# Side-chain swaps in a nanobody against a Legionellales sulfurtransferase

The surface covered by the nanobody on this sulfurtransferase, from a Legionellales bacterium, comprised one face of a helix, a strand near the amino terminus and several neighbouring loops. It mixed charged side chains with exposed aliphatic and aromatic ones.

Target sequence: MIKEISSSEAYGILQESVDAVLIDVRTKMEYEYVGHPKDSIHIALKEPPEWKTFSSFVHDVSSLLKEKFPDVGDLPSIKIFLICRSGKRSSEAALLLEADGYKYLFNVYDGFEGDKNINGHRNLINGWRFSNLPWEQN

Starting nanobody: EVQLVESGGGVVQPGGSLRLSCVASRIDVEYYRMAWYRQTPGNQRDWLATIWNDGDILYADSVKGRFTVSRDNAKNTVYLQMNSLRPEDTALYYCRDLTNNYWGQGTLVTVSS

Predicted starting complex, target first:
């Protein structure tokens, strides 16, 4: 049910699909100040200081899908791409949505900033930014 | 060059158990996230579970409660303990270094009476 794809693969599918959305599940601060994929929608899974999954997360996704795709009668048929910093929170988000009946779930496993290298630095191995995909920051 | 070598596949009856191993070389499994996948003929590889460097583990719903991932950093090995095996678990099983995008060659598991 959940597909693990790279940021480059996700970008390619998103550019060619009409019933698809990229949801960034990072904190507001990460989304705004670190930057985010161009045209992504922000729905945080967790925020500091609690770092607990919001009970409203699945509802917020459903509300977004109804707003963005008003003519689609079957919301679970929409392709949902989930991205976070490096794939962990987006995996958790995908599992929650799968449990609610969503069928076409894609975890962007390398995330926005990607994994740390041996020296603890991100953006040097993989990730949306490393792959030179379109991104913005506020 | 990173190499990942899976082992422990074989033939087992329904309800049985197997333990798969993935031995890594040229990387330390403790620094990178590792995952297990499986593939049936004519299908894409299906994600089963991921273990992160901090020890957190997530499972696909299809295997949760039956499969357990563990890691032995001293042996540079990731394990997949498979219990309560079903005929639909018959597949080629792969480990993957998700961080650096390396795949093993796979080990075959056959569940049949």
């Amino acid at each position: 049910m959940i597909k693990e794809i790279s940021s480059s693969e996700a970008y390619g599918i998103l550019q060619e699909s009409v019933d698809a959305v990229l949801i960034d599940v990072r904190t507001k601060m990460e989304y705004e100040y670190v930057g985010h994929p161009k045209d992504s929608i922000h729905i945080a899974l967790k925020e500091p200081p609690e770092w607990k999954t919001f009970s409203s997360f699945v509802h917020d996704v459903s509300s977004l899908l109804k707003e963005k795709f008003p003519d689609v009668g079957d919301l679970p048929s929409i392709k949902i791409f989930l991205i976070c910093r490096s794939g962990k929170r987006s995996s958790e988000a995908a599992l929650l949505l799968e449990a609610d009946g969503y069928k076409y779930l894609f975890n962007v496993y390398d995330g926005f900033e990607g994994d740390k290298n041996i020296n603890g630095h991100r953006n040097l191995i993989n990730g949306w930014r490393f792959s030179n995909l379109p991104w913005e920051q506020n | 060059e990173v190499q990942l070598v899976e082992s422990g596949g074989g033939v087992v009856q329904p309800g049985g158990s197997l333990r798969l191993s993935c031995v890594a070389s040229r990387i330390d499994v403790e620094y990178y996230r590792m995952a297990w996948y499986r593939q049936t003929p004519g299908n894409q590889r299906d994600w089963l579970a991921t273990i992160w460097n901090d020890g957190d583990i997530l499972y696909a719903d299809s295997v949760k409660g039956r499969f357990t991932v563990s890691r032995d950093n001293a042996k540079n090995t990731v394990y997949l303990q498979m219990n309560s095996l079903r005929p639909e678990d018959t597949a080629l099983y792969y480990c993957r270094d998700l961080t650096n995008n390396y795949w093993g060659q796979g080990t075959l598991v056959t569940v049949s009476s």

Residues are numbered sequentially along each chain, not by an antibody scheme. Initially, the binder's CDR2 loop lay against the target helix around Lys88, its CDR1 and CDR3 loops reached target Tyr109 and Asp115, and its framework met target Lys3 and Glu4. All structures and binding effects were computed rather than measured, and may be mistaken. Each mutant was made from and compared with the working design, the best one up to that point.

## Glutamate in place of Trp52 and glycine in place of Leu58

In the model, these two CDR2 swaps appeared to leave the nanobody far worse at binding. Trp52 had rested against target Lys88, and Leu58 against target Ser91, Glu92 and Leu95, whereas the mutant could not be placed reliably. Lost cover over the helix was a plausible cause, though neither swap could be blamed individually.

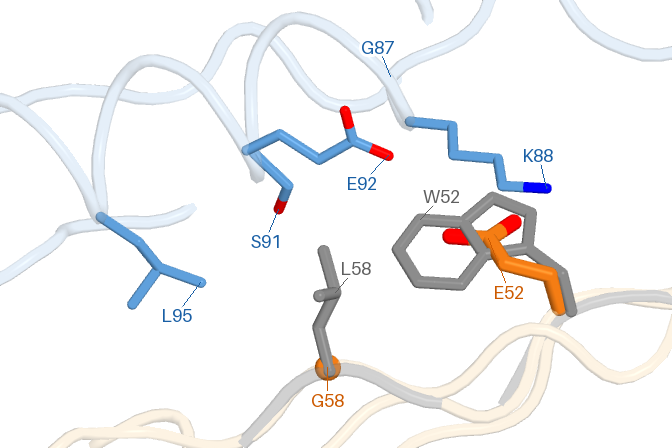
Glutamate in place of Trp52 and glycine in place of Leu58, overlaid on the earlier pose, with old side chains gray, new ones orange and target residues, including Lys88 and Leu95, blue. Dashes in these pictures mark polar contacts in a single prediction; a bond that most other predictions lack is treated as absent in the text.

## Leucine in place of Arg33

The prediction for leucine in place of Arg33 was that binding fell sharply. This CDR1 arginine had formed a salt bridge with target Asp115 and hydrogen bonds to the backbone of target Ser86 and Tyr109. A leucine side chain can do neither, which may explain why no convincing complex emerged.

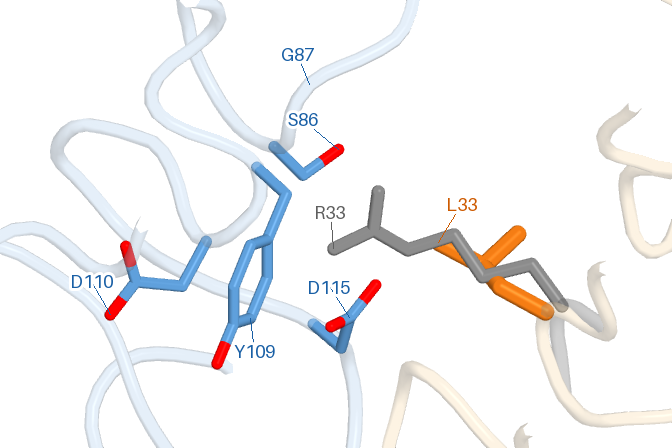
Leucine in place of Arg33, overlaid on the earlier pose beside target Ser86, Tyr109 and Asp115.

## Glutamine in place of Leu98

Glutamine in place of Leu98, in CDR3, was expected to improve binding greatly. It preserved the leucine's packing against target Tyr109 and added a hydrogen bond to target Glu4, while binder Arg33 also settled against Tyr109. The amide apparently engaged a polar partner that leucine could not use. This mutant became the working design.

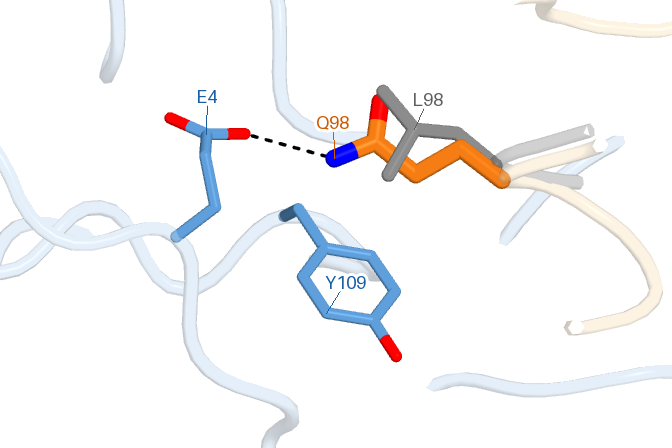
Glutamine in place of Leu98, with target Glu4 and Tyr109.

## Asparagine in place of Arg33

When it came to asparagine in place of Arg33, modelled binding got better. The arginine's contacts, including its salt bridge, gave way to a hydrogen bond with target Asp115, and binder Trp52 gained contact with target Ser91. A smaller hydrogen-bond donor may have let CDR2 sit more closely on the helix. The swap was kept.

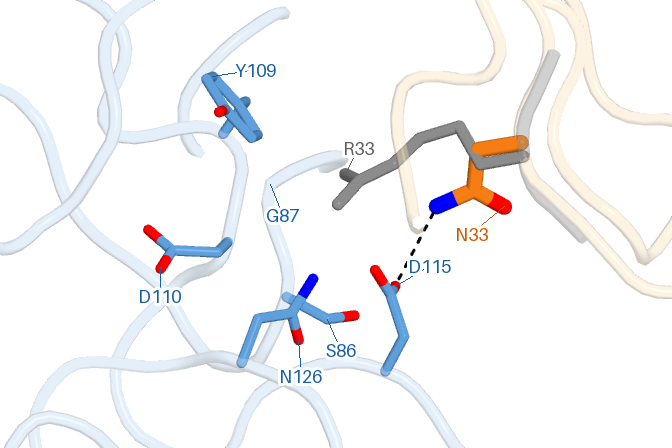
Asparagine in place of Arg33, with target Ser86, Tyr109 and Asp115.

## Histidine in place of Leu58 and methionine in place of Gln98

These swaps were evaluated together, and the prediction for binding was favorable. His58 still lay against target Glu92 and Leu95, but also reached Lys88 and hydrogen-bonded to Ser91. Met98 exchanged the hydrogen bond to target Glu4 for packing and stayed on Tyr109. Binder Tyr37 lost touch with Glu4, while binder Asp61 no longer sat near the like-charged target Glu98. Both swaps were carried forward, their separate contributions unresolved.

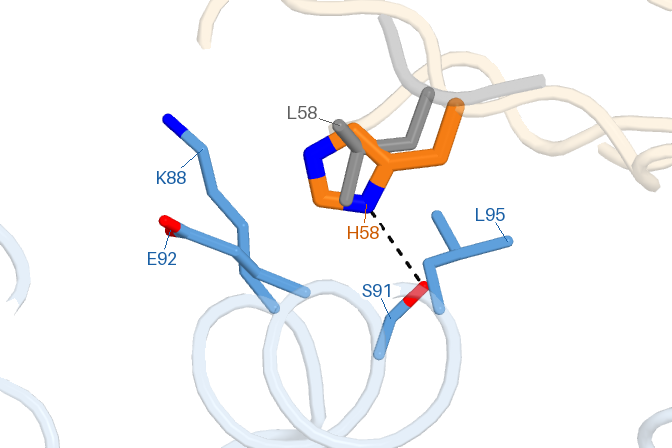
Histidine in place of Leu58, with target Lys88, Ser91, Glu92 and Leu95.

## Threonine in place of Asp54 and glycine in place of Asn101

As modelled, this pair appeared to make the nanobody a much poorer binder. Asp54 in CDR2 had formed a salt bridge with target Lys88, whereas Asn101 in CDR3 had only grazed target Tyr109. Neither replacement held a stable contact, and binder Gln44 lost its hydrogen bond to target Lys3. The missing salt bridge seemed the likelier cause, although glycine may also have loosened CDR3.

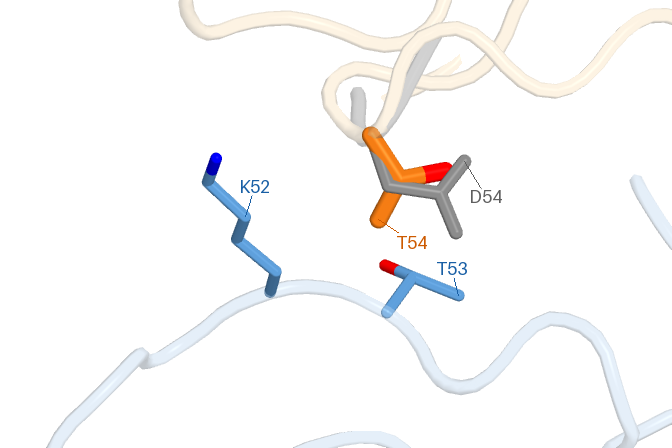
Threonine in place of Asp54, with the earlier binder overlaid on the new pose near target Lys52 and Thr53.

## Asparagine in place of Asp56

For asparagine in place of Asp56, predicted binding was down. The CDR2 aspartate had lain against target Lys88 in a salt bridge, but asparagine hardly reached the lysine. Because the two side chains are nearly the same size, the comparison pointed to a role for the negative charge.

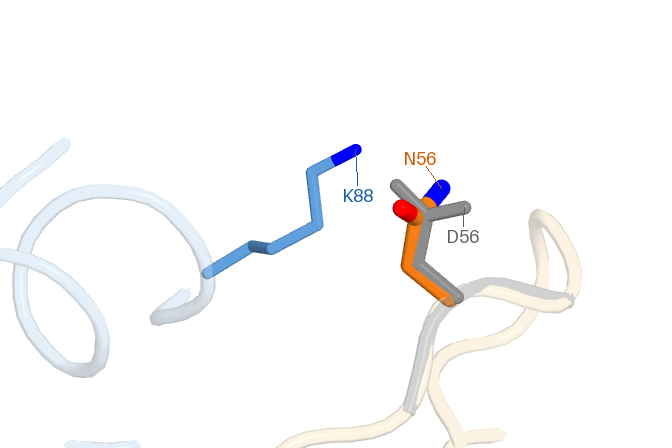
Asparagine in place of Asp56, with target Lys88.

## Methionine in place of Asp54

Methionine in place of Asp54 was expected to weaken binding severely. The packing and salt bridge with target Lys88 disappeared with no lasting contact in return, and binder Asp61 came near target Glu98. Made alone, this swap supported the inference that position 54 needed its carboxylate.

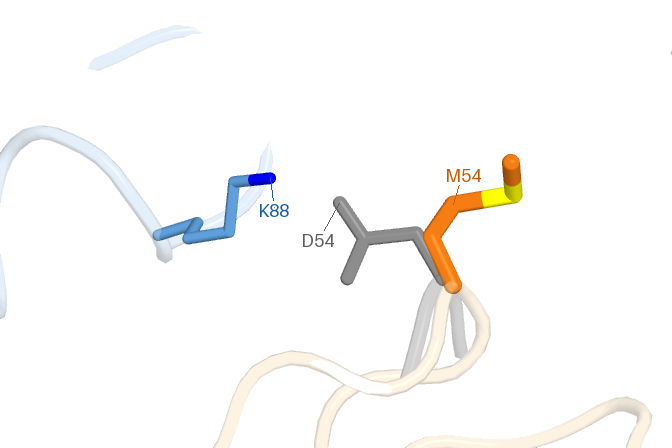
Methionine in place of Asp54, with target Lys88.

## Threonine in place of Asn100

With threonine in place of Asn100, computed binding stayed about where it was. Either residue merely brushed target Ile125, suggesting that this CDR3 position contributed little. The working design retained asparagine.

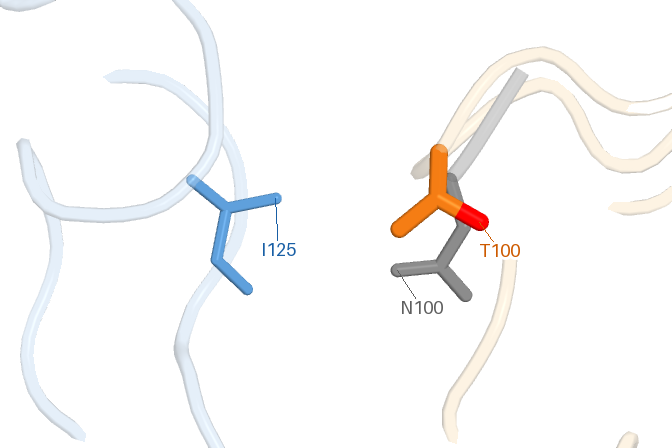
Threonine in place of Asn100, with target Ile125.

## Aspartate in place of His58

Aspartate in place of His58 was assessed for its effect on binding, and the prediction was strongly unfavorable. It kept the hydrogen bond to target Ser91 and contact with Leu95, but lost the ring's packing against Lys88 and Glu92. Binder Asp54 also ceased to pack against Lys88. An added negative charge was probably unwelcome so near target Glu92.

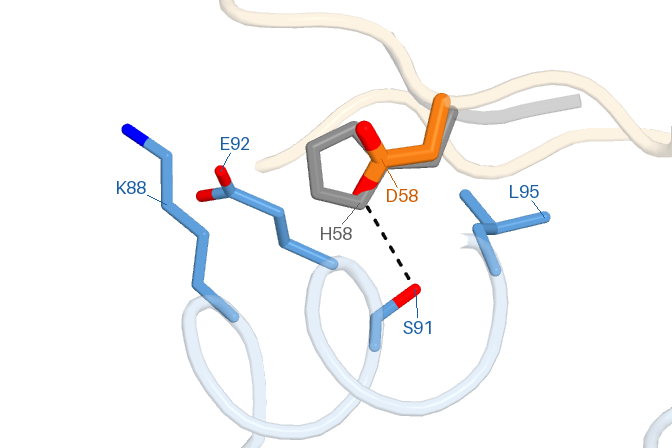
Aspartate in place of His58, with target Lys88, Ser91, Glu92 and Leu95.

## Glycine in place of Arg96

In the model, glycine in place of Arg96 appeared to leave binding far weaker. The CDR3 arginine had both leaned on target Tyr109 and hydrogen-bonded to it. Glycine offered no substitute, the nanobody shifted, and binder Asp46 left target Met1, suggesting that the arginine helped fix the binder's orientation.

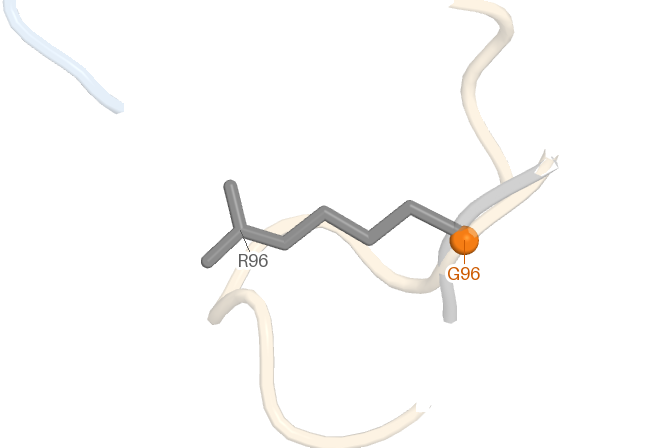
Glycine in place of Arg96, with the earlier binder overlaid on the new pose and no target residue near enough to draw.

## Tyrosine in place of Trp52

The forecast for tyrosine in place of Trp52 was that binding was essentially flat. Tryptophan had covered target Gly87, Lys88 and Ser91, while tyrosine stayed against Lys88 and hydrogen-bonded to Ser91. That bond may have offset the reduced packing, including that lost between binder Asp54 and Lys88. Tryptophan was retained.

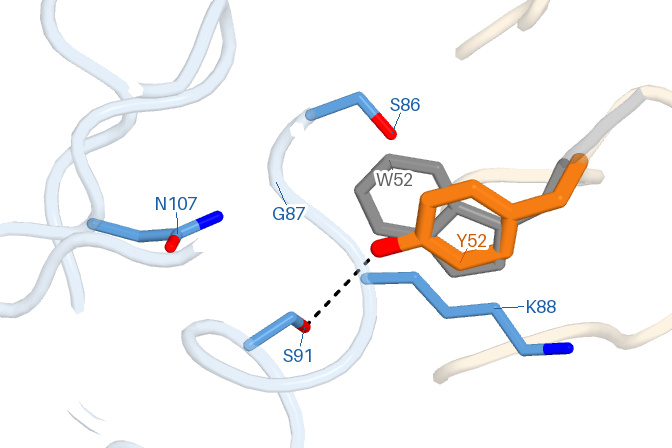
Tyrosine in place of Trp52, with target Gly87, Lys88 and Ser91.

## Isoleucine in place of Arg96

Isoleucine in place of Arg96 was expected to weaken binding. The hydrogen bond and packing with target Tyr109 were lost, as was the contact of binder Asp46 with target Met1, although binder Tyr37 regained target Glu4. The branched hydrocarbon presumably lacked both the reach and the polar tip of arginine.

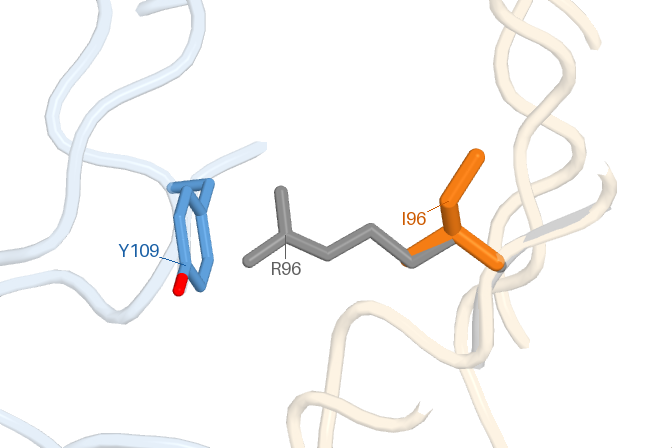
Isoleucine in place of Arg96, with target Tyr109.

## Tyrosine in place of Asp56

As for tyrosine in place of Asp56, predicted binding got much worse. The ring lay against target Lys88 but could not replace the salt bridge, and binder Asp54 lost its packing there. Added bulk may have compounded the loss of charge, making this swap costlier than asparagine.

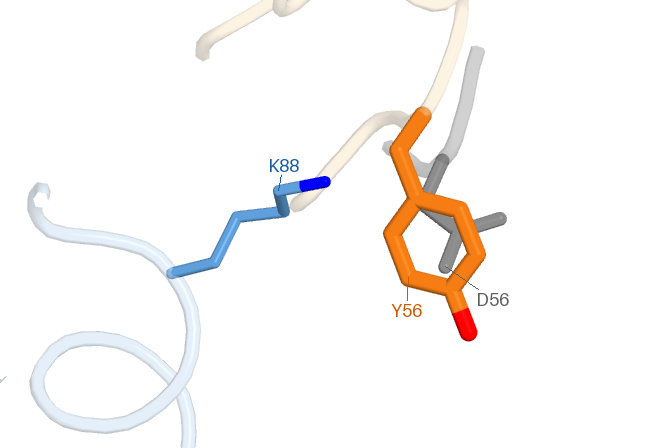
Tyrosine in place of Asp56, with target Lys88.

## Aspartate in place of Asn33

Aspartate in place of Asn33 was evaluated, and the computed effect on binding was highly unfavorable. Asparagine had hydrogen-bonded to target Asp115, whereas the mutant found no dependable position on the target. The swap removed a donor and would have set two carboxylates face to face, a likely source of repulsion.

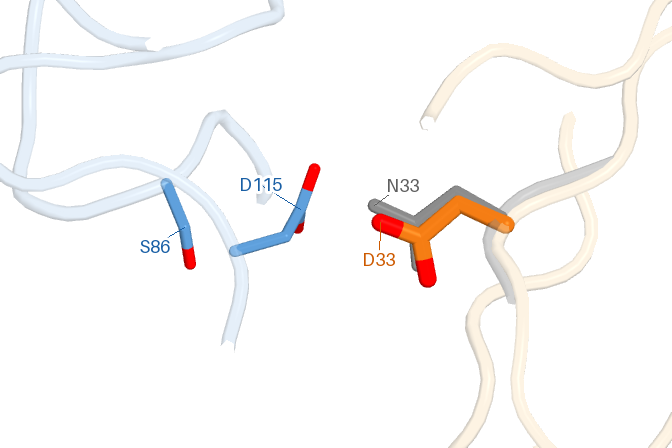
Aspartate in place of Asn33, overlaid on the earlier pose beside target Ser86 and Asp115.

## Glutamate in place of Tyr59 and leucine in place of Arg96

In the model, these swaps appeared to leave the nanobody much less able to bind. Position 59 in CDR2 only skimmed target Leu95 before and after, while Leu96 lost the arginine's hold on target Tyr109. This agreed with the other swaps of Arg96, but an effect of the new glutamate could not be excluded.

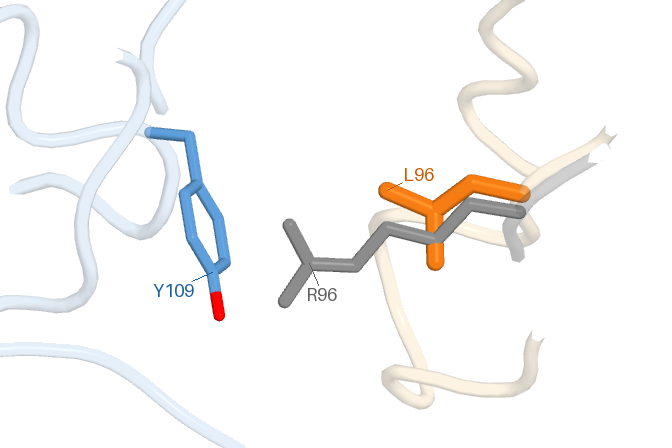
Leucine in place of Arg96, with target Tyr109.

## Glutamine in place of Thr99

For glutamine in place of Thr99, predicted binding was steeply down. Glutamine still touched target Asp115, but the threonine's hydrogen bond to it was lost, along with a backbone hydrogen bond to target Asn126. Binder Asp61 also approached target Glu98. The longer side chain probably could not preserve the close fit of CDR3.

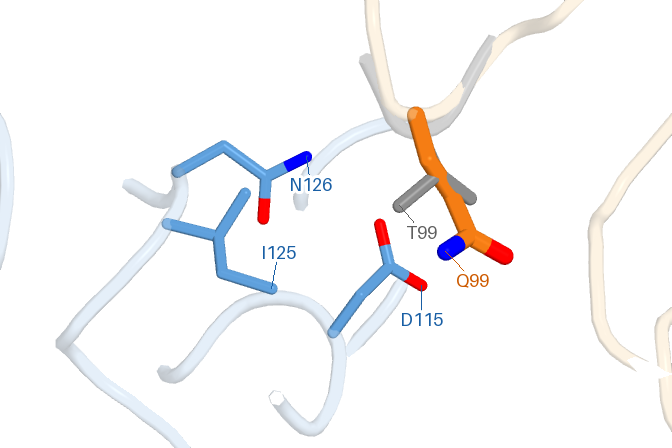
Glutamine in place of Thr99, with target Asp115, Ile125 and Asn126.

## Methionine in place of Asn33 and glutamine in place of His58

Together, these swaps were expected to weaken binding greatly. Asn33 had bonded to target Asp115 and His58 had spanned the target helix, but the mutant gave no trustworthy arrangement from which to read contacts. The result resembled that of leucine at position 33, though either swap could have contributed.

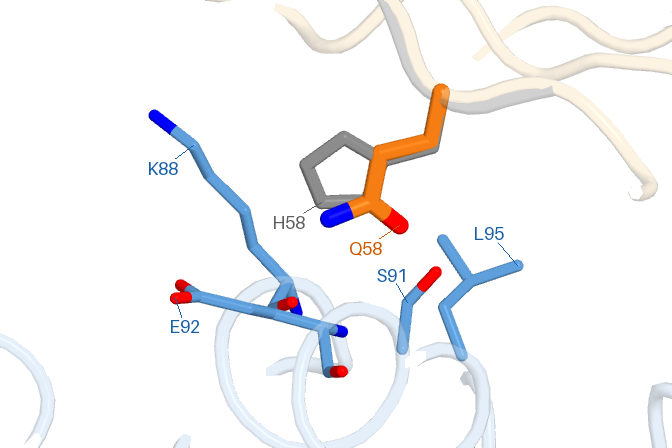
Glutamine in place of His58, overlaid on the earlier pose beside target Lys88, Ser91, Glu92 and Leu95.

## The final design and the target's preferences

The best design carried asparagine in place of Arg33, histidine in place of Leu58 and methionine in place of Leu98. Its interface was modelled with confidence, and its predicted binding was far better than that of the starting nanobody.

Final nanobody: EVQLVESGGGVVQPGGSLRLSCVASRIDVEYYNMAWYRQTPGNQRDWLATIWNDGDIHYADSVKGRFTVSRDNAKNTVYLQMNSLRPEDTALYYCRDMTNNYWGQGTLVTVSS

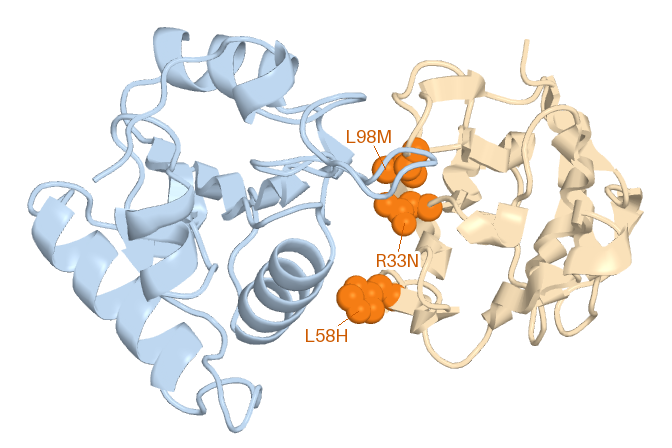
The final complex, with the target pale blue, the binder pale orange and the side chains that differ from the start as orange spheres.

On the helix, the predictions favored surrounding target Lys88 with binder aspartates at 54 and 56, tryptophan or tyrosine at 52, and histidine at 58, which also bonded to target Ser91. At target Asp115 they favored compact hydrogen-bond donors, binder Asn33 and Thr99. Target Tyr109 was best served by binder Arg96, together with a flexible side chain at 98, glutamine or methionine, that also reached target Glu4.

In the binder, the predictions argued against removing either negative charge beside target Lys88, placing aspartate at 33 or 58 near the target's own acids, making position 33 hydrophobic, lengthening Thr99 to glutamine, or trading Arg96 for glycine or an aliphatic residue.